Researcher: The target is IMP cyclohydrolase from Thermotogales, possibly a single domain of it, and the binder is a nanobody.

The target sequence is MNIKRALISVSNKSRIVDFAKKLEEFGVEIISTGGTAKLLEENGIRVKRVSKITGFPEILGGRVKTLHPKIFGAILAKFDNKEHLRDLSENDIVPIDMVVVNLYPFEKVAKETRNEETLIENIDIGGVSLLRAAAKNYRDVVVISDPEDYEKVIRSLEECGDVPLQKRRIFALKAFYRTMKYDAEIHSVLSELFASENF

The starting nanobody is QVQLVESGGGMVQPGGSLRLSCAASGFDFYDYSMSWVRRAPGKGPEWVSVIDDDDDHISYADSVEGRFTISRDNAKNTLYLQMNSLKPEDTALYYCARNALHNYYVIERWGQGTQVTVSS

Predicted complex (target, then binder):
């Protein structure tokens, strides 16, 4: 099995418990944090917490959770590069083979409030960064940003024990599209907000 | 539509206990840190306690630490505050609050509050 570890952190929790159970049946270790980890644990899924991997607490009121070298090194290493493999070994970093992340729509935040501090503190940095890292490294990491793709992943694992490169490329494009759209949403909202404050 | 509905307040003698509950709806409770805030007569809001979305960070104001316990039941969308060894200075209107999605120091939504009165 080429998929041994998956990091799961999702806003839209549709089908995530069933997906994680199926991954576990394939022997995939689940890494998670926050409310996603709680949900999975409450449903009998064995979860390794991000804080256990990093040995570093959440800081700055939770603004920094997953932004850690042990997480990003695990996602960004190229397995055909001996120097990368040495860096992982020397720093006790275990690879992450799959990243499952979806983002809360910023438009929904903007419909609930026009308060500047509230808008800023609802901007997702960790999830966006995880998507971009996994998508950059699509040859070695499967990135899933869309719950509709969970079945496609499971079918690939059933049929050939892995996710083929053609599917990995498609998933990477979907992830970059999502982060592009997310930043456009933020820019649009903040542009309007900052312009109105000058009057 | 985000709603936070507190209950469990009442009148109690010094040294007594109360358990406050907050029923949350209209949002994915799993994703948010939650807080209790209180407002004593004639005073501004005072933060009481916070619990993050996976129970990894729990903090209390110095005035209540050791006496109050915050907890949550995500399956029931409910936040709790167990208040023990109550003192007259704990008399206040207690609010359930939802923190910002990515900062458990920022409060963005409030309930209507439940009254706690501690007197002989």
């Amino acid at each position: 099995m080429n998929i041994k570890r998956a990091l799961i952190s999702v806003s839209n929790k549709s089908r995530i418990v069933d997906f994680a159970k199926k991954l576990e049946e394939f022997g995939v270790e689940i890494i998670s944090t926050g409310g996603t980890a709680k949900l999975l644990e409450e449903n009998g899924i064995r979860v390794k917490r991000v804080s256990k991997i990093t040995g570093f607490p959440e800081i700055l009121g939770g603004r920094v959770k997953t932004l850690h070298p042990k997480i990003f090194g695990a996602i960004l290493a190229k397995f055909d590069n001996k120097e990368h493999l040495r860096d992982l070994s020397e720093n006790d970093i275990v690879p992450i083979d799959m990243v499952v992340v979806n983002l809360y729509p910023f438009e929904k935040v903007a419909k609930e409030t026009r308060n500047e501090e509230t808008l800023i503190e609802n901007i997702d940095i960790g999830g966006v960064s995880l998507l971009r890292a996994a998508a950059k490294n699509y040859r070695d990491v499967v990135v899933i940003s869309d719950p509709e793709d969970y079945e496609k992943v499971i079918r690939s694992l059933e049929e050939c024990g892995d996710v083929p490169l053609q599917k990995r490329r498609i998933f990477a494009l979907k992830a970059f599209y999502r982060t592009m759209k997310y930043d456009a949403e933020i820019h649009s909202v903040l542009s309007e907000l900052f312009a109105s404050e000058n009057f | 539509q985000v709603q936070l509905v507190e209950s469990g307040g009442g009148m109690v003698q010094p040294g007594g206990s109360l358990r406050l509950s907050c029923a949350a709806s209209g949002f994915d409770f799993y994703d948010y840190s939650m807080s209790w805030v209180r407002r004593a007569p004639g005073k501004g809001p005072e933060w009481v306690s916070v619990i993050d979305d996976d129970d990894d960070h729990i903090s209390y104001a110095d005035s209540v630490e050791g006496r109050f316990t915050i907890s949550r039941d995500n399956a029931k969308n409910t936040l709790y505050l167990q208040m023990n060894s109550l003192k007259p200075e704990d008399t206040a209107l207690y609010y359930c609050a939802r923190n910002a999605l990515h900062n458990y120091y920022v409060i963005e939504r409030w309930g209507q509050g439940t009254q706690v009165t501690v007197s002989s």

Where do they meet?

Modeller: The nanobody's CDR1 and CDR2 loops face a patch around target K13, G34, K38 and E58. CDR3 lies against the target loop at G61 and the helix carrying E121 and N122. Numbering runs sequentially along each chain, without an antibody scheme. Every structure and binding outcome here is computed rather than measured.

Researcher: The first step is Y to G at position 30, in CDR1. The tyrosine rests against target K13, G35, K38, L39 and E42, and hydrogen bonds to E42. Would glycine make the binder better?

Modeller: Probably not; it looks worse in the prediction, so Y30 stays. No reliable bound arrangement emerges. Glycine has no side chain, so it presumably leaves bare the surface the ring covers.

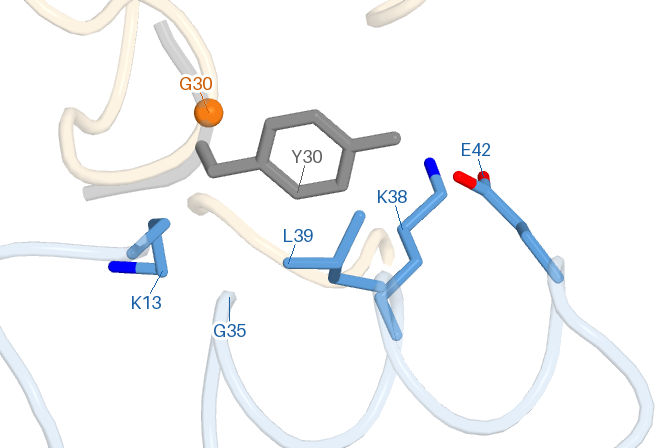
Y to G at position 30 beside target K13, K38, L39 and E42, with the old side chain gray, the new residue orange and the target's residues blue. Each close-up shows one of several predicted models, with close polar atoms joined by dashes; some don't hold up in repeat predictions, and the text doesn't count them.

Researcher: Binder Y105, in CDR3, lies against target L60 and G61. Would you expect Y to M at position 105 to help engagement?

Modeller: No, predicted engagement seems unaffected, and the change is not kept. Methionine holds on to target G61 but loses L60, while binder N103 gains contact with target R63. The ring appears dispensable here.

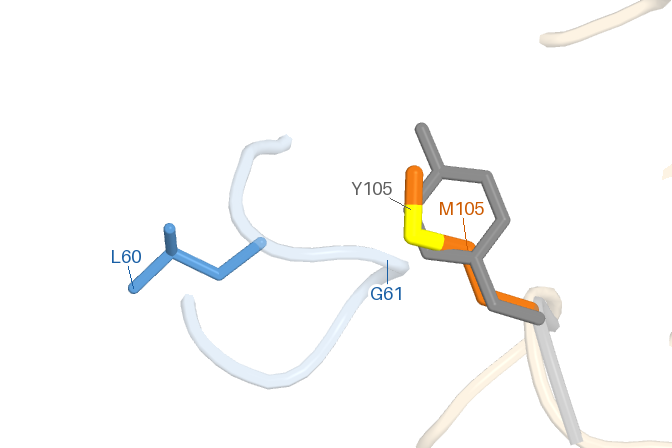
Y to M at position 105, with target L60 and G61.

Researcher: Binder L101 nestles against target Y104 and N122, and its backbone hydrogen bonds to N122. Is L to S at position 101 an improvement?

Modeller: No, it is a large predicted regression, so leucine stays. The variant cannot be placed on the target with confidence. Small, polar serine probably cannot replace leucine's hydrophobic contact with the target's ring.

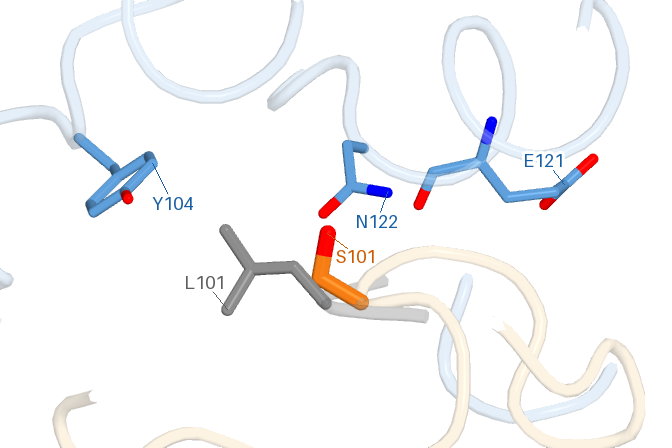
L to S at position 101, laid onto the earlier design's pose, with target Y104, E121 and N122.

Researcher: Binder D31 forms a salt bridge with target K13. What does D to N at position 31 do to affinity?

Modeller: It raises predicted affinity, making this the best design so far. Asparagine hydrogen bonds to target K13 and to both the side chain and backbone of S11. Its amide can donate hydrogen bonds as well as accept them, which may more than repay the lost charge.

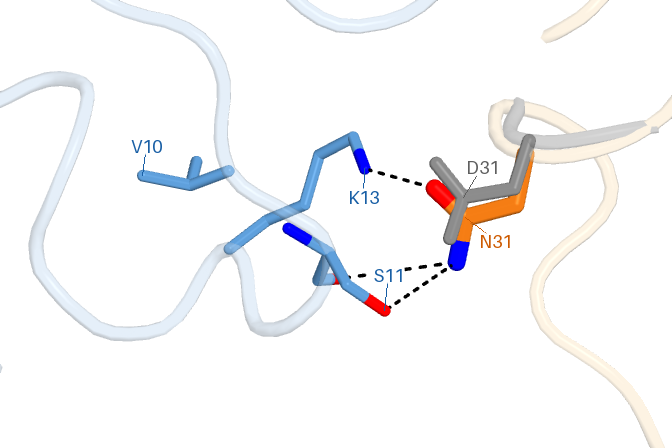
D to N at position 31, with target V10, S11 and K13.

Researcher: Next come L to M at position 101 and Y to N at position 105. The leucine touches target Y104 and N122, and the tyrosine target L60 and G61. I need a binder at least as good as the best design so far. Does this clear that bar?

Modeller: Yes, it is predicted to surpass it, and both changes carry forward. M101 keeps the contact with target Y104 and the backbone bond to N122, while N105 only grazes target G61. Binder N31 loses its bond to the side chain of target S11. These contacts don't explain the gain, and neither change can take the credit alone.

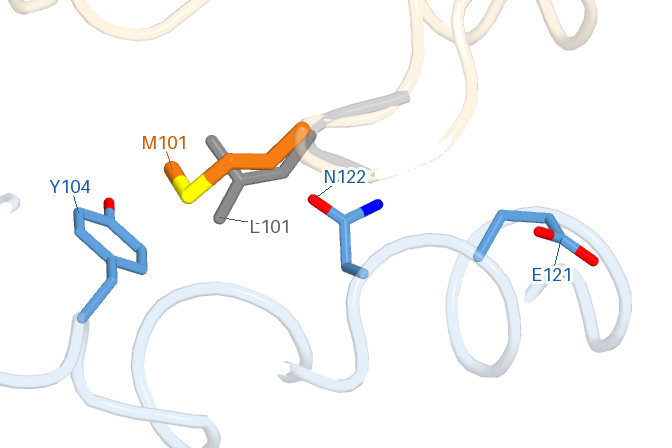
L to M at position 101, with target Y104, E121 and N122.

Researcher: With binder M101 on target Y104 and binder N105 skimming target G61, would M to L at position 101 plus N to D at position 105 make the binder better?

Modeller: Probably not; it is modelled as worse, so M101 and N105 stay. Leucine again lies against target Y104 and N122, and aspartate hardly reaches G61. Methionine may fit better, or a negative charge may be unwelcome at a site rich in glutamates, but this step cannot separate the two.

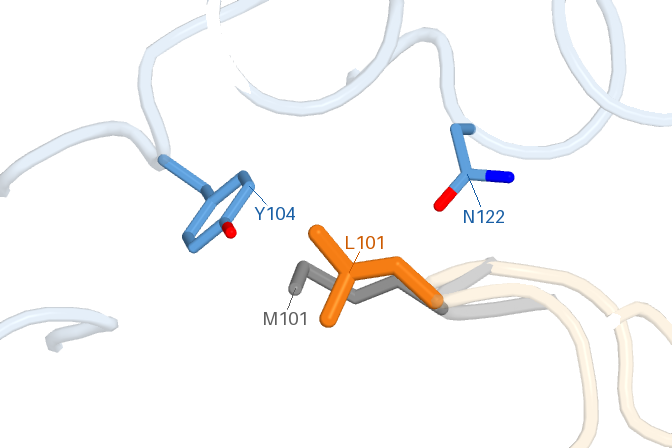
M to L at position 101, with target Y104 and N122.

Researcher: Binder D52, in CDR2, sits close to target E58. Would you expect D to T at position 52 to help engagement?

Modeller: Yes, it is predicted to help, and T52 joins the best design so far. Threonine makes no lasting contact with the target, so the benefit probably comes from removing repulsion between negative charges. A change can help without adding a contact.

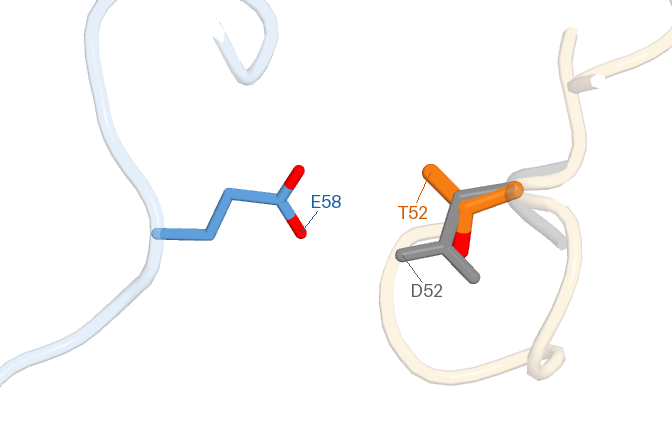
D to T at position 52, with target E58.

Researcher: Now take D to Q at position 54 with M to F at position 101. The aspartate touches target G34, bonds to its backbone and forms a salt bridge with R49. The methionine rests on target Y104. Does this improve binding?

Modeller: No, the prediction is a large regression, and neither is kept. Q54 retains the G34 contacts and touches target T33 and R49, but a hydrogen bond replaces the salt bridge. F101 contacts target N122 and loses Y104, and binder D56 comes near the like-charged target E58. A poorly fitting ring, the lost charge pair or both could be responsible.

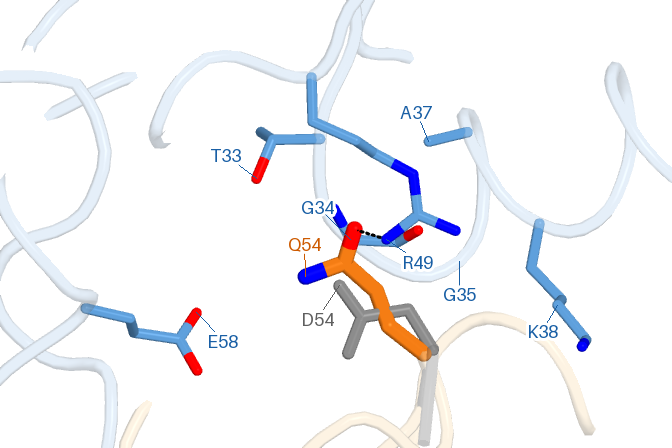
D to Q at position 54, with target T33, G34, R49 and E58.

Researcher: In the best design so far, binder Y30 covers target G35, K38, L39 and E42, and hydrogen bonds to E42. What does Y to M at position 30 do to affinity?

Modeller: It lowers computed affinity, so tyrosine stays. Methionine touches only target K13 and L39, and binder D28 loses its salt bridge with K13. A flexible hydrophobic chain seems a poor substitute for a broad ring with a hydroxyl.

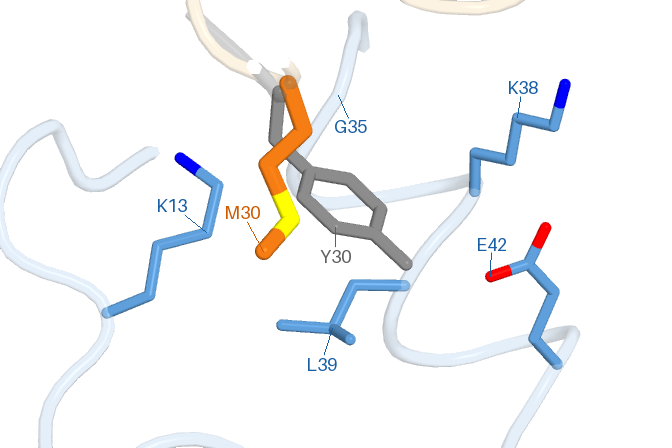
Y to M at position 30, with target K13, K38, L39 and E42.

Researcher: Y to D at position 30 replaces that same ring on the target helix. Does it at least match the best design so far?

Modeller: No, it is predicted to fall short and is set aside. D30 forms a salt bridge with target K13, but binder D28 loses its own, and the ring's helix contacts vanish. Binder N74 now touches target K38, while binder R72 nears K38 and binder D56 nears target E58, both like-charge pairings. The new bridge probably just replaces the old one, leaving the ring's loss uncompensated.

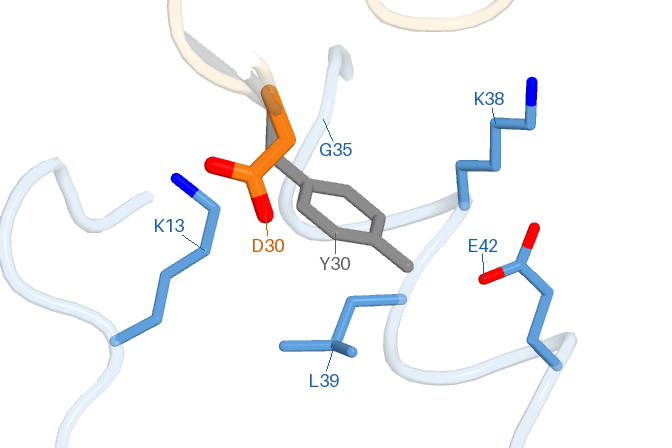
Y to D at position 30, with target K13, G35, K38 and E42.

Researcher: Binder D56 only brushes target R49 and S51, while binder E108 touches target T118 and hydrogen bonds to N122. Would D to Q at position 56 with E to Q at position 108 make the binder better?

Modeller: Probably not; predicted binding looks unchanged, and neither carries forward. Q56 settles against target R49, and Q108 keeps the glutamate's contacts while adding a hydrogen bond to target E112. Binder D54, however, comes close to target E58, and that repulsion may offset any gain.

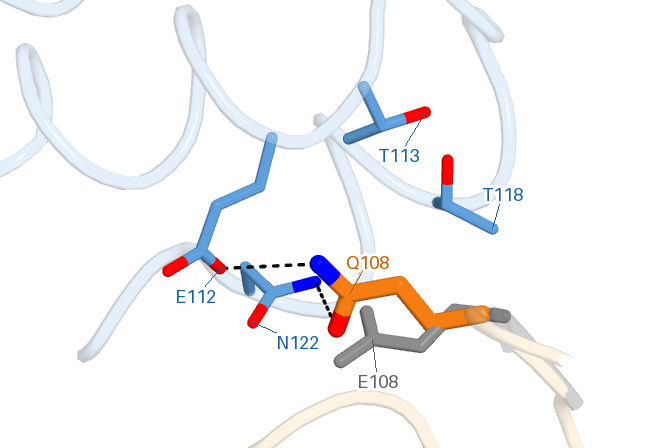
E to Q at position 108, with target E112, T118 and N122.

Researcher: Binder D55 forms a salt bridge with target K38. The binder's own Y104 lies on target G61 and G62, with a backbone-to-backbone bond to G61. Should D to E at position 55 plus Y to K at position 104 help engagement?

Modeller: No, they are expected to hinder it, so both are dropped. E55 keeps the bridge but approaches negatively charged target E42. K104 keeps the G61 contacts and loses G62, while binder H57 gains contact with target E58. Either the new repulsion or the loss of a flat ring over the glycines could account for it.

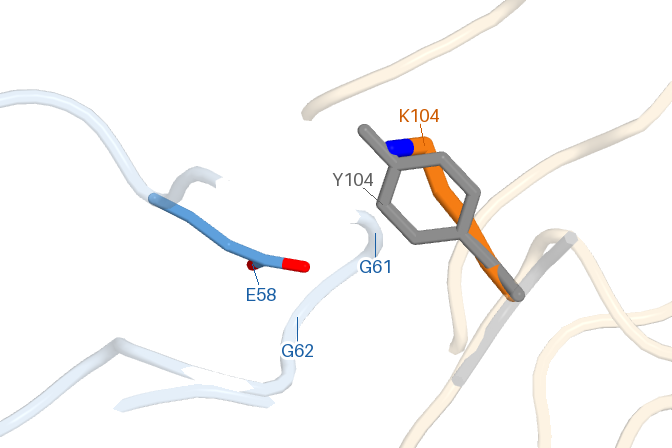
Y to K at binder position 104, with target E58, G61 and G62.

Researcher: E to L at position 108 replaces the glutamate that touches target T118 and bonds to N122. Is that an improvement in binding?

Modeller: No, it is a modelled regression, and E108 stays. Leucine touches target T113 and T118, but its side chain cannot hydrogen bond to N122. Since the glutamine variant keeps that bond and holds level, the bond may matter more than the charge, though that variant has a second change.

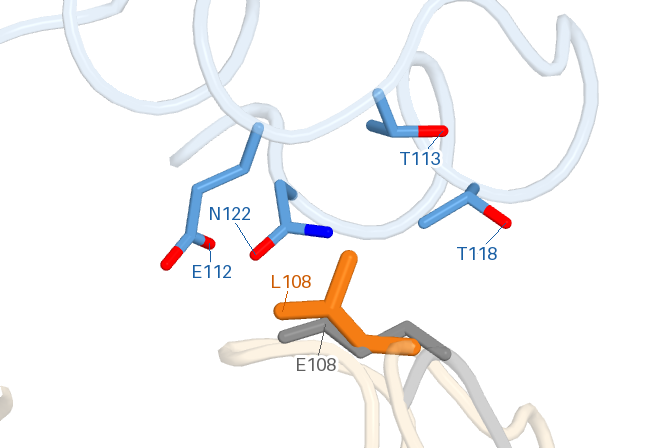
E to L at position 108, with target T113, T118 and N122.

Researcher: Consider Y to Q at position 30 with M to I at position 101. The tyrosine lies along the target helix from G35 to E42, and the methionine meets target Y104. What happens to affinity?

Modeller: Predicted affinity drops sharply, and neither is kept. Q30 touches only target K13. I101 touches target N122 but loses both its backbone bond and target Y104. Binder D28 loses its bridge to K13, and binder R72 nears the like-charged target K38. Binder H102 trades contact with target I123 for a backbone bond to R63, and binder R109 bonds to the backbone of target E112. Both anchoring positions are probably disturbed, though their shares are unknown.

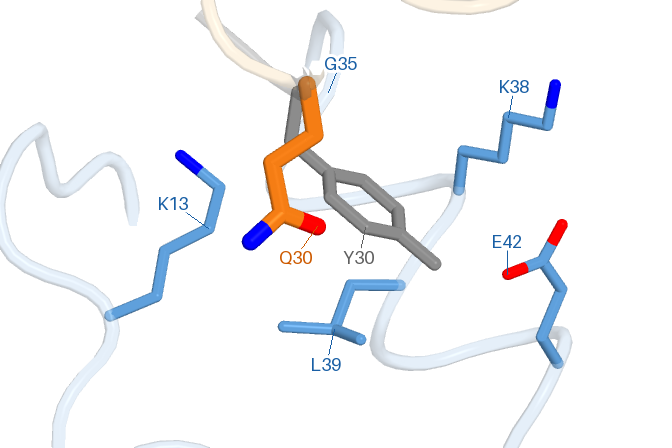
Y to Q at position 30, with target K13, K38, L39 and E42.

Researcher: Binder D54 engages target G34 and R49, and binder Y104 covers target G61 and G62. Does D to L at position 54 with Y to R at position 104 do at least as well as the best design so far?

Modeller: No, it falls short in the prediction and is not kept. L54 touches target G34, A37, K38 and R49 but has neither the hydrogen bond nor the salt bridge. R104 keeps the G61 contacts, loses G62 and gains a salt bridge with target E58. The additions apparently don't make up for the losses, though neither change is isolated.

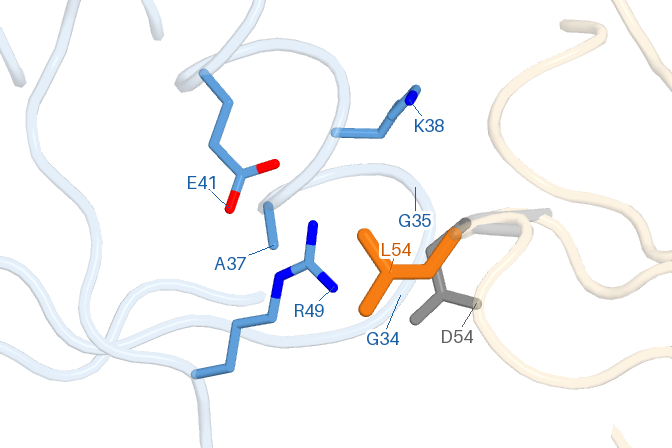
D to L at position 54, with target G34, A37, K38 and R49.

Researcher: Which design ranks highest overall?

Modeller: The one with D to N at position 31, D to T at position 52, L to M at position 101 and Y to N at position 105. It is predicted to bind far better than the start, and its interface is modelled with confidence.

Its sequence is QVQLVESGGGMVQPGGSLRLSCAASGFDFYNYSMSWVRRAPGKGPEWVSVITDDDDHISYADSVEGRFTISRDNAKNTLYLQMNSLKPEDTALYYCARNAMHNYNVIERWGQGTQVTVSS

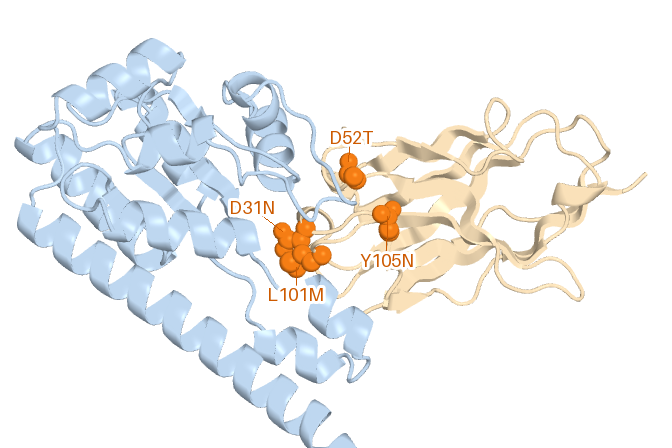
The whole final complex, with the target pale blue, the binder pale orange and the side chains that differ from the start as orange spheres.

Researcher: What does this target want from a binder?

Modeller: In CDR1, the predictions favor tyrosine at 30, covering the target helix and bonding to E42, and a neutral amide at 31 for target S11 and K13. In CDR2, they favor uncharged threonine at 52, beside target E58. Aspartates at 54 and 55 pair with target R49 and K38, though the case for keeping them rests on combined changes.

In CDR3, they favor a flexible hydrophobic side chain at 101 that reaches target Y104, with methionine ranking best when paired with asparagine at 105. Position 108 appears to need a hydrogen bond partner for target N122. Tyrosine at binder 104 seems to suit target G61 and G62, again judging from combined changes. Binder H102, N103 and V106 also carry the interface around target E121, but their alternatives are untested.

The predictions argue against removing the ring at 30, making 101 small and polar, putting a purely hydrophobic side chain at 108, or placing an acid close to target E58.